# Tuning a minibinder against a DUF4440 domain protein

The binder covers a mostly helical surface of a DUF4440 domain-containing protein from Bacteroidota. This surface mixes hydrophobic and charged side chains along the target's N-terminal stretch and extends to nearby loops. The binder, an 86-residue miniprotein, meets it mainly through helices 1 and 3.

Target sequence: MSSVHSAVFFKRQEEEKIRLSRMDSNMAISNQDVAGVAKYWMEDIVVISGEGGQYCGKAKLLKTWKEMFNKKSPLFERLPSVIEIGDSGILAWETGTWNYKDAPYRGNYSAMWRKIDGLWLTQSELFVSMD

Starting binder: SGDSLPEVTKAYDELEAMVDAFIASDKLNEAGFAEFKKAYKAQLESSLGKLKDPEIKEGLTALYNLLLERAGFAVKMQAIDDARRQ

In silico complex, binder last:
């Protein structure tokens, strides 16, 4: 058995699944698809926005995102820089940058993901504006 | 089991590097993706040919499919961005 090789592929495969999820979320934002954005949220997700607001729970976050799309707010994307799978294989750390595509707002973010029943879901996201 | 960690790591890195280069390229369209898919499959086949362990080969193929899916998302995102700027 090649357990060292299996561990290497396991973490790289899991990292790629998270990168795909983030890319899918960015595409949902570009399409103003609230359900697509929410696909990867835990029910108890917590978000600290770049303006300092705290949003607890998937339902509250859905409402906030729906209002953003209804106002035709500028679209933004999150671009992961580092994704690290924890030794347990069920927690992951993400850091990256966010920016608006058509406005000069940008910043940094971090997220914690948790693997539930084989699926990676975000449990928390923290945003800081750097503009 | 015959495959060294450096050999396996190199195979993984090569697949990642190709996808990253494609996503960074100016060929993020359906024609460029079709050409990328051909080259990418050839890279997978070359890497599999250098490896011995069936479990490792299965893992590499699984990673290849995930990375290919990410390249496909990048093409779709570029098309959305292009349409929005029209």
């Amino acid at each position: 058995m090649s357990s060292v090789h299996s561990a290497v592929f396991f973490k790289r495969q899991e990292e790629e699944k998270i990168r795909l999820s983030r890319m899918d979320s960015n595409m949902a934002i570009s399409n103003q698809d609230v359900a697509g954005v929410a696909k990867y949220w835990m029910e108890d997700i917590v978000v600290i926005s770049g303006e300092g607001g705290q949003y607890c729970g998937k339902a509250k976050l859905l409402k906030t995102w729906k209002e953003m799309f209804n106002k035709k707010s500028p679209l933004f994307e999150r671009l992961p820089s580092v994704i690290e799978i924890g030794d347990s294989g069920i927690l992951a750390w993400e850091t990256g940058t966010w920016n608006y595509k058509d406005a000069p707002y940008r910043g940094n973010y971090s997220a914690m993901w948790r693997k539930i029943d084989g699926l990676w879901l975000t449990q928390s996201e923290l945003f800081v504006s750097m503009d | 089991s015959g495959d060294s960690l450096p050999e396996v790591t190199k195979a993984y890195d090569e697949l990642e590097a190709m996808v990253d280069a494609f996503i960074a390229s100016d060929k993020l369209n359906e024609a460029g993706f079709a050409e990328f898919k051909k080259a990418y499959k050839a890279q997978l086949e070359s890497s599999l040919g250098k490896l011995k362990d069936p479990e490792i080969k299965e893992g590499l193929t699984a990673l290849y499919n995930l990375l290919l899916e990410r390249a496909g998302f990048a093409v779709k995102m570029q098309a959305i961005d292009d349409a929005r700027r029209q």

All structures and changes in binding described here come from computation, not measurement. Each mutant is built on the best design so far and compared with it. Substitutions always refer to the binder.

## Mutant 1: Position 12

Tyr12 to Leu, in helix 1, comes out ahead in the prediction and is carried forward. Both side chains rest against target Phe9 and Arg12, but binder Glu16 and Leu63 now also pack against that arginine, and binder Ile56 reaches target Met1. The smaller leucine may let its neighbours settle closer.

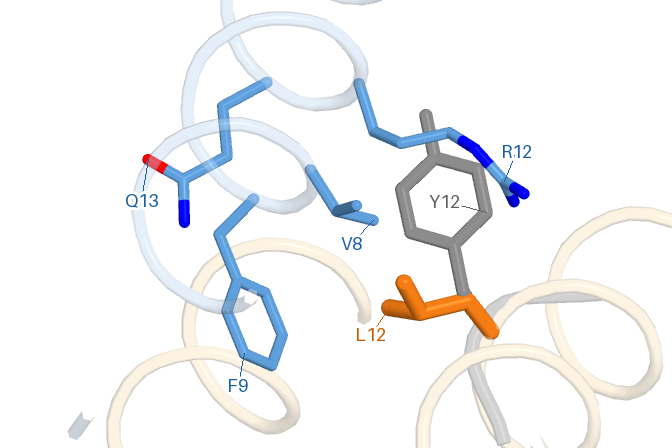
Tyr12 to Leu near target Phe9 and Arg12, with the old side chain gray, the new one orange and target residues blue. These views use one predicted model apiece and draw its polar contacts as dashes; only those that persist from model to model count as bonds in the text.

## Mutant 2: Position 63

Leu63 to Lys, in helix 3, is predicted to bind far worse and is dropped. Leucine lies against target Arg12 and Gln13. Lysine forms a salt bridge with target Glu16 and a hydrogen bond to the Arg12 backbone, but brings its positive charge close to that arginine. Repulsion and the loss of hydrophobic packing probably outweigh the new bonds.

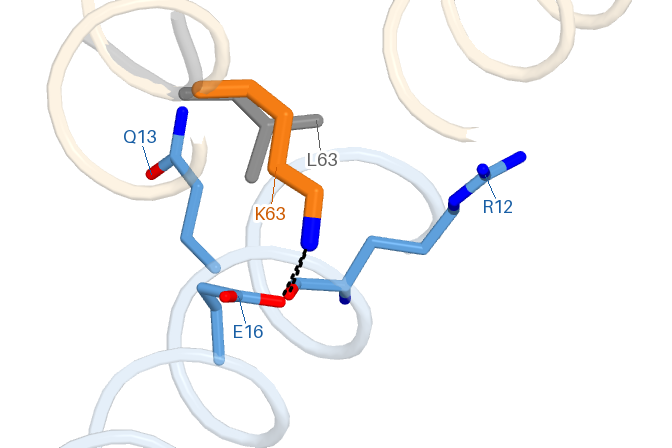
Leu63 to Lys beside target Arg12, Gln13 and Glu16.

## Mutant 3: Positions 5 and 84

With Leu5 to Lys and Arg84 to Gln, predicted binding is greatly reduced, so neither is kept. In helix 1, lysine retains leucine's contact with target Val4, though a charged residue is a poor partner for valine. At the end of helix 3, glutamine only grazes target Ser30 and Leu75, whereas arginine packed against Leu75. Either change could be responsible.

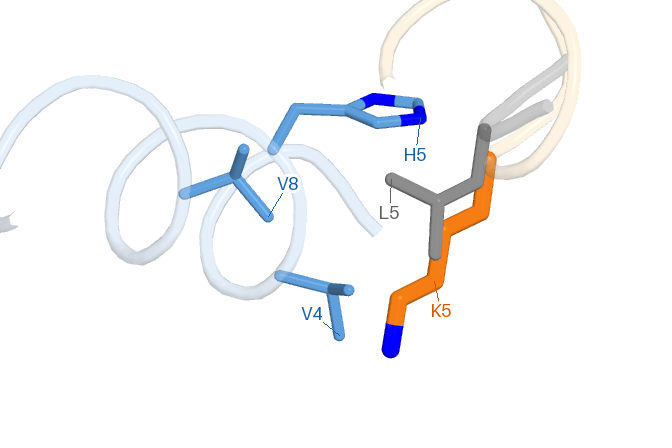
Leu5 to Lys near target Val4, His5 and Val8.

## Mutant 4: Positions 59 and 66

Gly59 to Trp with Leu66 to Arg, both in helix 3, is expected to hurt and is set aside. Tryptophan spreads across target Met1, His5, Ser6 and Phe9, but glycine's backbone hydrogen bond to target Gln13 disappears. Arginine keeps leucine's contacts with target Gln13, Glu16, Lys17 and Leu20 while placing a like charge near Lys17. Bulk, repulsion or both may be the cost.

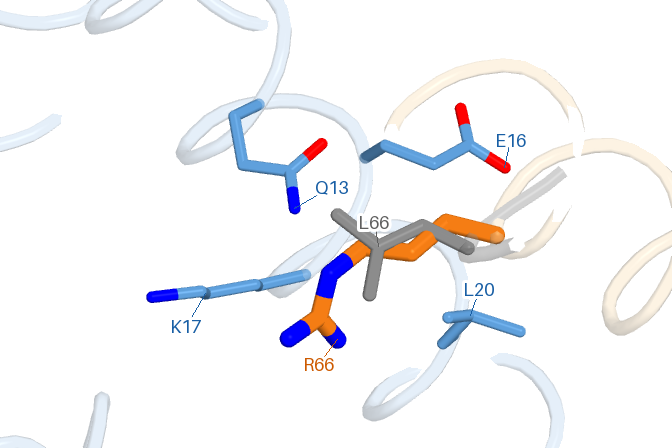
Leu66 to Arg among target Gln13, Glu16, Lys17 and Leu20.

## Mutant 5: Position 81

Asp81 to Glu, late in helix 3, leaves predicted binding essentially unchanged, and aspartate stays. Either acid forms a salt bridge with Lys101 in a target loop. Binder Arg84 loses its hold on target Leu75, at no evident cost.

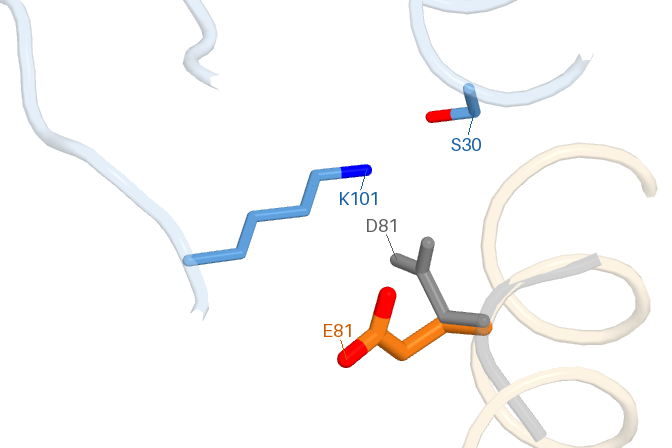
Asp81 to Glu near target Ser30 and Lys101.

## Mutant 6: Positions 16 and 81

Glu16 to Lys, combined with Asp81 to Glu, is predicted to be very damaging and is discarded. The binder adopts a different pose. Its residue 16, in helix 1, gives up a salt bridge with target Arg12 and instead touches target Ile48 and the Gly52 backbone, while Glu81 finds no stable partner. Since Glu81 alone is neutral, the charge reversal beside Arg12 is the likely cause.

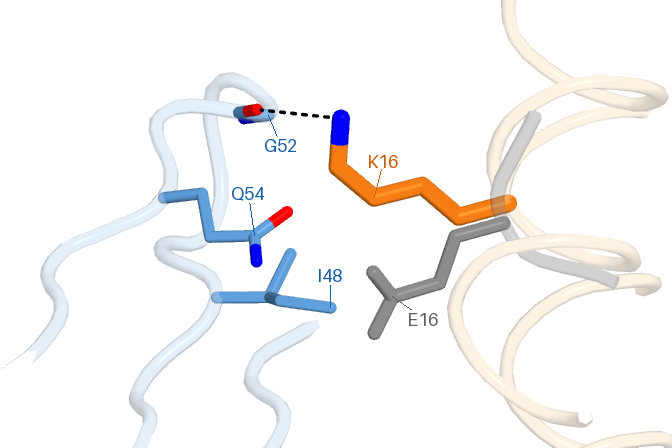
Glu16 to Lys near target Ile48, Gly52 and Gln54, with the old binder laid onto the new pose.

## Mutant 7: Position 5

Leu5 to Phe comes out behind in the prediction, so leucine remains. The ring keeps the contact with target Val4 and adds Val8. Elsewhere, however, binder Ile56, Arg70 and Arg84 lose their packing against target Met1, Leu20 and Leu75, respectively. Extra bulk at one end may shift the fit along the whole interface.

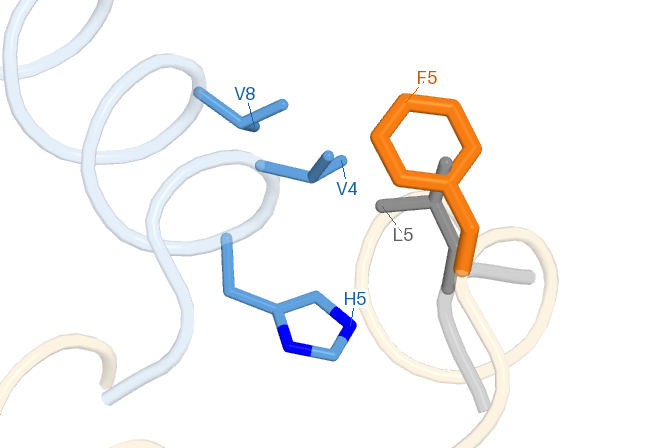
Leu5 to Phe near target Val4, His5 and Val8.

## Mutant 8: Positions 16 and 60

Glu16 to Asp with Leu60 to Met is predicted to be tolerated, but offers no gain and is not adopted. The shorter acid preserves the salt bridge with target Arg12, though not the packing. In helix 3, methionine settles against target Phe9, which leucine only brushed. These changes may be minor or may offset each other.

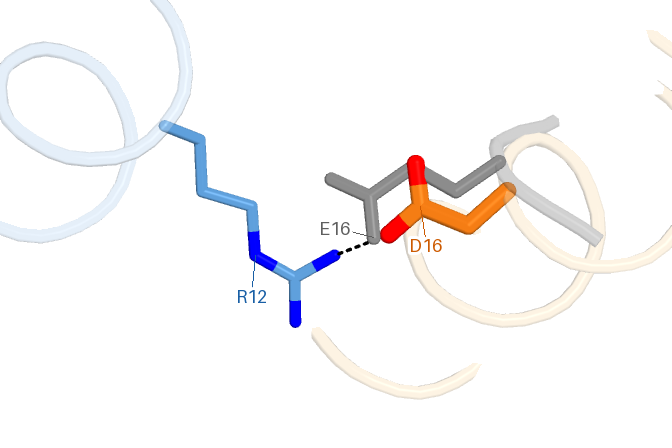
Glu16 to Asp beside target Arg12.

## Mutant 9: Positions 59 and 73

Predicted binding is improved by Gly59 to Glu with Phe73 to Leu, and this becomes the best design so far. Glu59 retains the backbone hydrogen bond to target Gln13, adds one through its side chain, and packs against target Met1 and Phe9. Further along helix 3, Leu73 keeps phenylalanine's contacts with target Met23 and Met27 but releases Leu20 and Asp24. Binder Asp53 also gains a hydrogen bond to the Met1 backbone, and binder Leu60 closes on Phe9. The added contacts offer a plausible explanation, but neither substitution is tested alone.

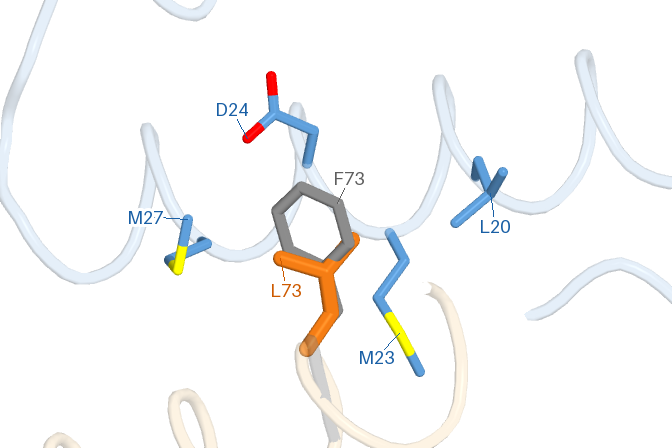
Phe73 to Leu among target Leu20, Met23, Asp24 and Met27.

## Mutant 10: Positions 55 and 66

Glu55 to Pro with Leu66 to Val is predicted to bind worse and goes no further. Near the start of helix 3, proline loses glutamate's hydrogen bond to the target Met1 backbone and most of its packing there. The short valine reaches only target Glu16, leaving Gln13, Lys17 and Leu20. Binder Glu59 also loses its hydrogen bonds to Gln13, so the helix seems less securely seated.

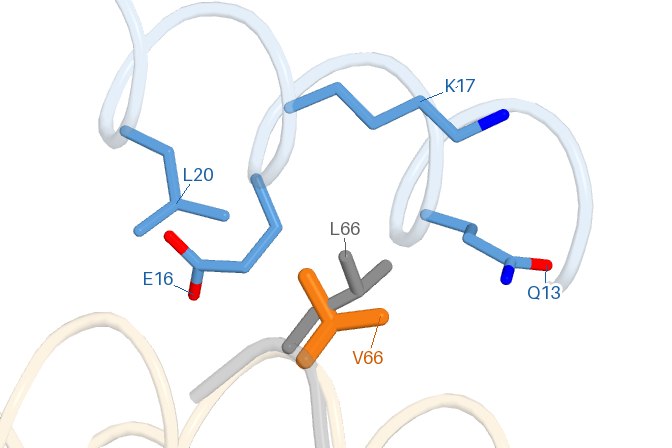
Leu66 to Val near target Gln13, Glu16, Lys17 and Leu20.

## Mutant 11: Positions 12 and 16

Leu12 to Tyr with Glu16 to Leu falls behind in the prediction and is not retained. The restored tyrosine touches target Arg12 but no longer Phe9. Leu16 cannot form a salt bridge with Arg12, and binder Asp13 loses its own as well. Tyrosine's poorer showing against leucine in mutant 1 suggests that it contributes here.

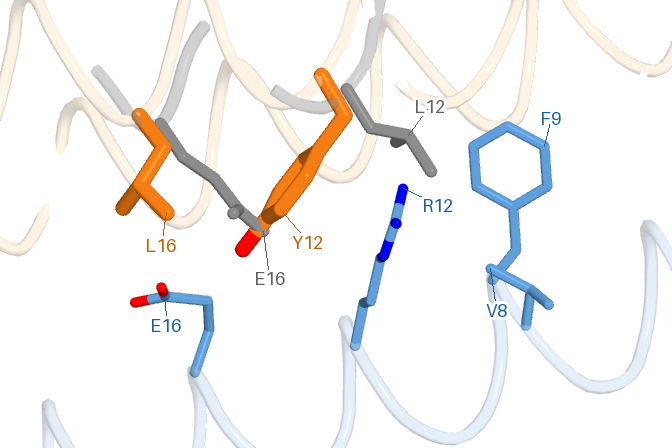
Leu12 to Tyr and Glu16 to Leu near target Val8, Phe9, Arg12 and Glu16.

## Mutant 12: Positions 12 and 66

Leu12 to Pro with Leu66 to Tyr reduces predicted binding, and both leucines stay. Residue 12 keeps its contact with target Arg12 and gains a backbone hydrogen bond to it, but loses Phe9. Proline may also distort helix 1. Tyr66 touches the same target residues as leucine, while binder Leu73 slips off target Met27. The two effects cannot be separated.

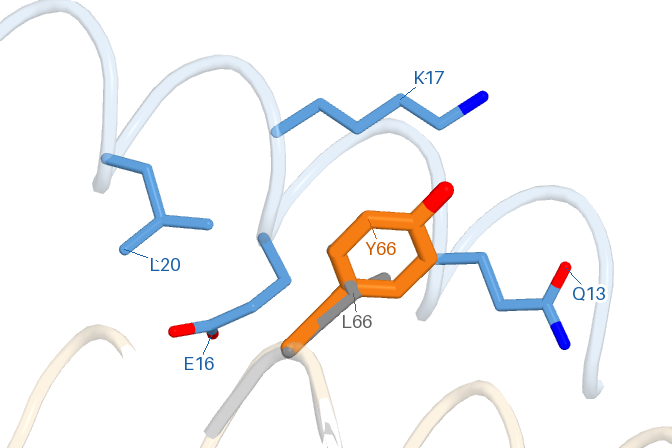
Leu66 to Tyr among target Gln13, Glu16, Lys17 and Leu20.

## Mutant 13: Positions 9 and 16

Thr9 to Tyr with Glu16 to Gly, both in helix 1, comes out level in the prediction and is not carried forward. Threonine only skimmed target Arg12, whereas tyrosine packs against target Val8. Glycine gives up the salt bridge with Arg12. Either that bridge is dispensable or the new packing compensates.

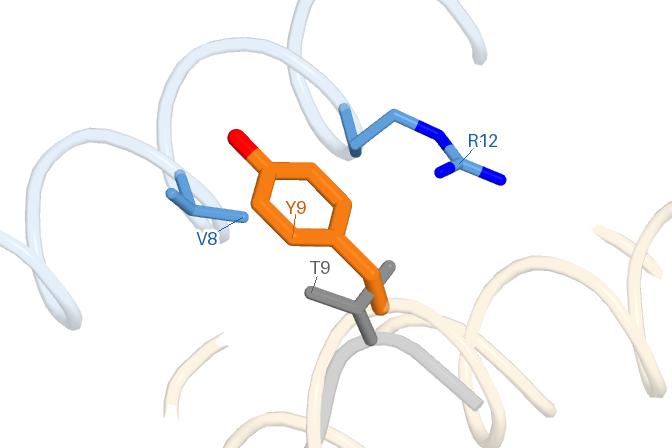
Thr9 to Tyr near target Val8 and Arg12.

## Mutant 14: Positions 40 and 63

Tyr40 to Phe with Leu63 to Met is predicted to be advantageous, giving a new best design so far. Residue 40, in helix 2, makes no lasting target contact in either form. Methionine keeps leucine's contacts with target Arg12 and Gln13 and extends to target Glu16. A flexible, uncharged chain may suit this spot, although Phe40 could contribute through the binder's fold.

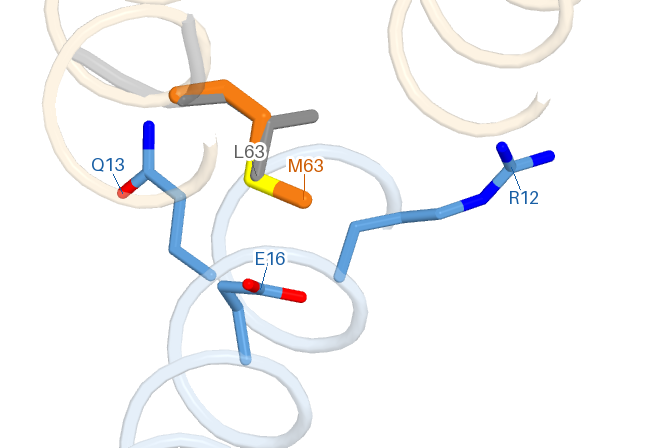
Leu63 to Met beside target Arg12, Gln13 and Glu16.

## Mutant 15: Positions 56 and 84

Ile56 to Lys with Arg84 to Pro is expected to hurt binding, so both are dropped. Early in helix 3, lysine keeps isoleucine's packing against target His5 and Phe9 and hydrogen-bonds to His5, but loses Met1. Binder Asp3 and Asp53 lose hydrogen bonds to His5 and Met1, respectively, and Pro84 leaves target Leu75. A charge in this hydrophobic cluster may be costly, as may proline in the helix.

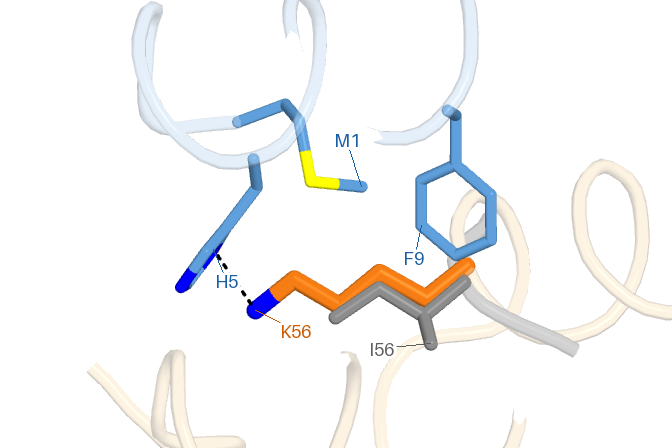
Ile56 to Lys near target Met1, His5 and Phe9.

## Mutant 16: Position 84

Arg84 to Val makes no real difference to predicted binding, and arginine is kept. Valine scarcely reaches target Leu75, but it also removes a positive charge near target Lys101. This tolerance hints that positions 5 and 56 mattered more in mutants 3 and 15, though glutamine and proline need not behave like valine.

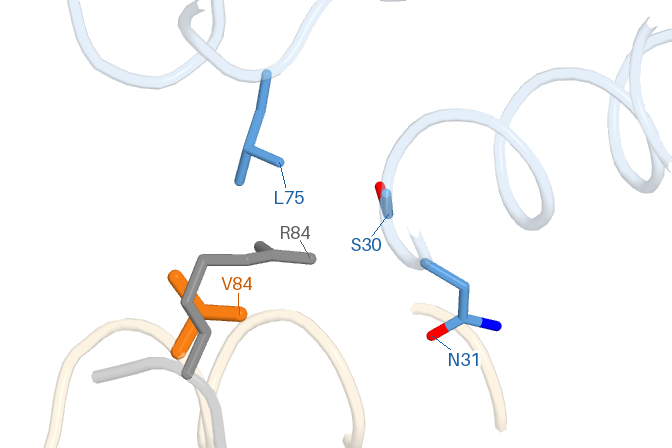
Arg84 to Val near target Ser30, Asn31 and Leu75.

## The resulting design

The best design overall is mutant 14, which carries Leu12, Phe40, Glu59, Met63 and Leu73. It is predicted to bind far better than the starting design, with a confidently modelled interface.

Final binder: SGDSLPEVTKALDELEAMVDAFIASDKLNEAGFAEFKKAFKAQLESSLGKLKDPEIKEELTAMYNLLLERAGLAVKMQAIDDARRQ

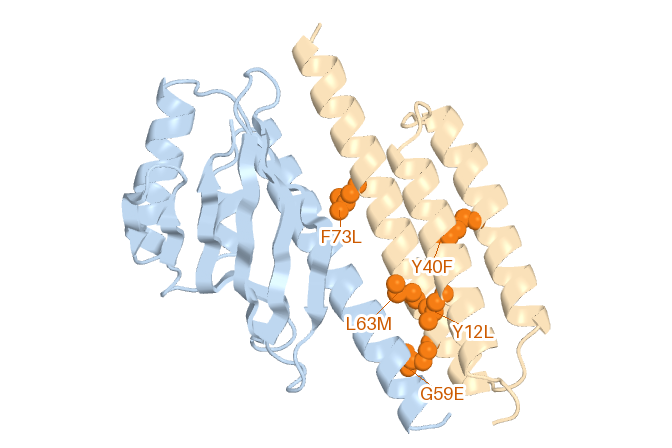
The final complex, with the target pale blue, the binder pale orange and side chains that differ from the start as orange spheres.

## What this target wants

The predictions favor moderately sized hydrophobic side chains along the target's N-terminal helical surface. Binder Leu5 meets target Val4, while Leu12 and Ile56 gather around target Phe9. Met63 and Leu66 cover the stretch from target Arg12 to Leu20, and Leu73, Met77 and Ile80 surround target Met27.

Polar contacts frame this packing in the model. Binder Glu59 bonds to target Gln13, Asp53 and Glu55 to the target Met1 backbone, and Arg70 to target Glu16. Binder Asp13 and Glu16 pair with target Arg12, although the acid at 16 may be dispensable. Either acid at binder position 81 serves target Lys101, and position 84 tolerates valine.

Above all, the predictions argue against positive charge near target Arg12, at binder positions 16 and 63. They also disfavor aromatic rings at 5 and 12. With less certainty, because these changes came in pairs, they discourage lysine at 5 or 56, tryptophan at 59, helical prolines, and arginine, valine or tyrosine in place of Leu66.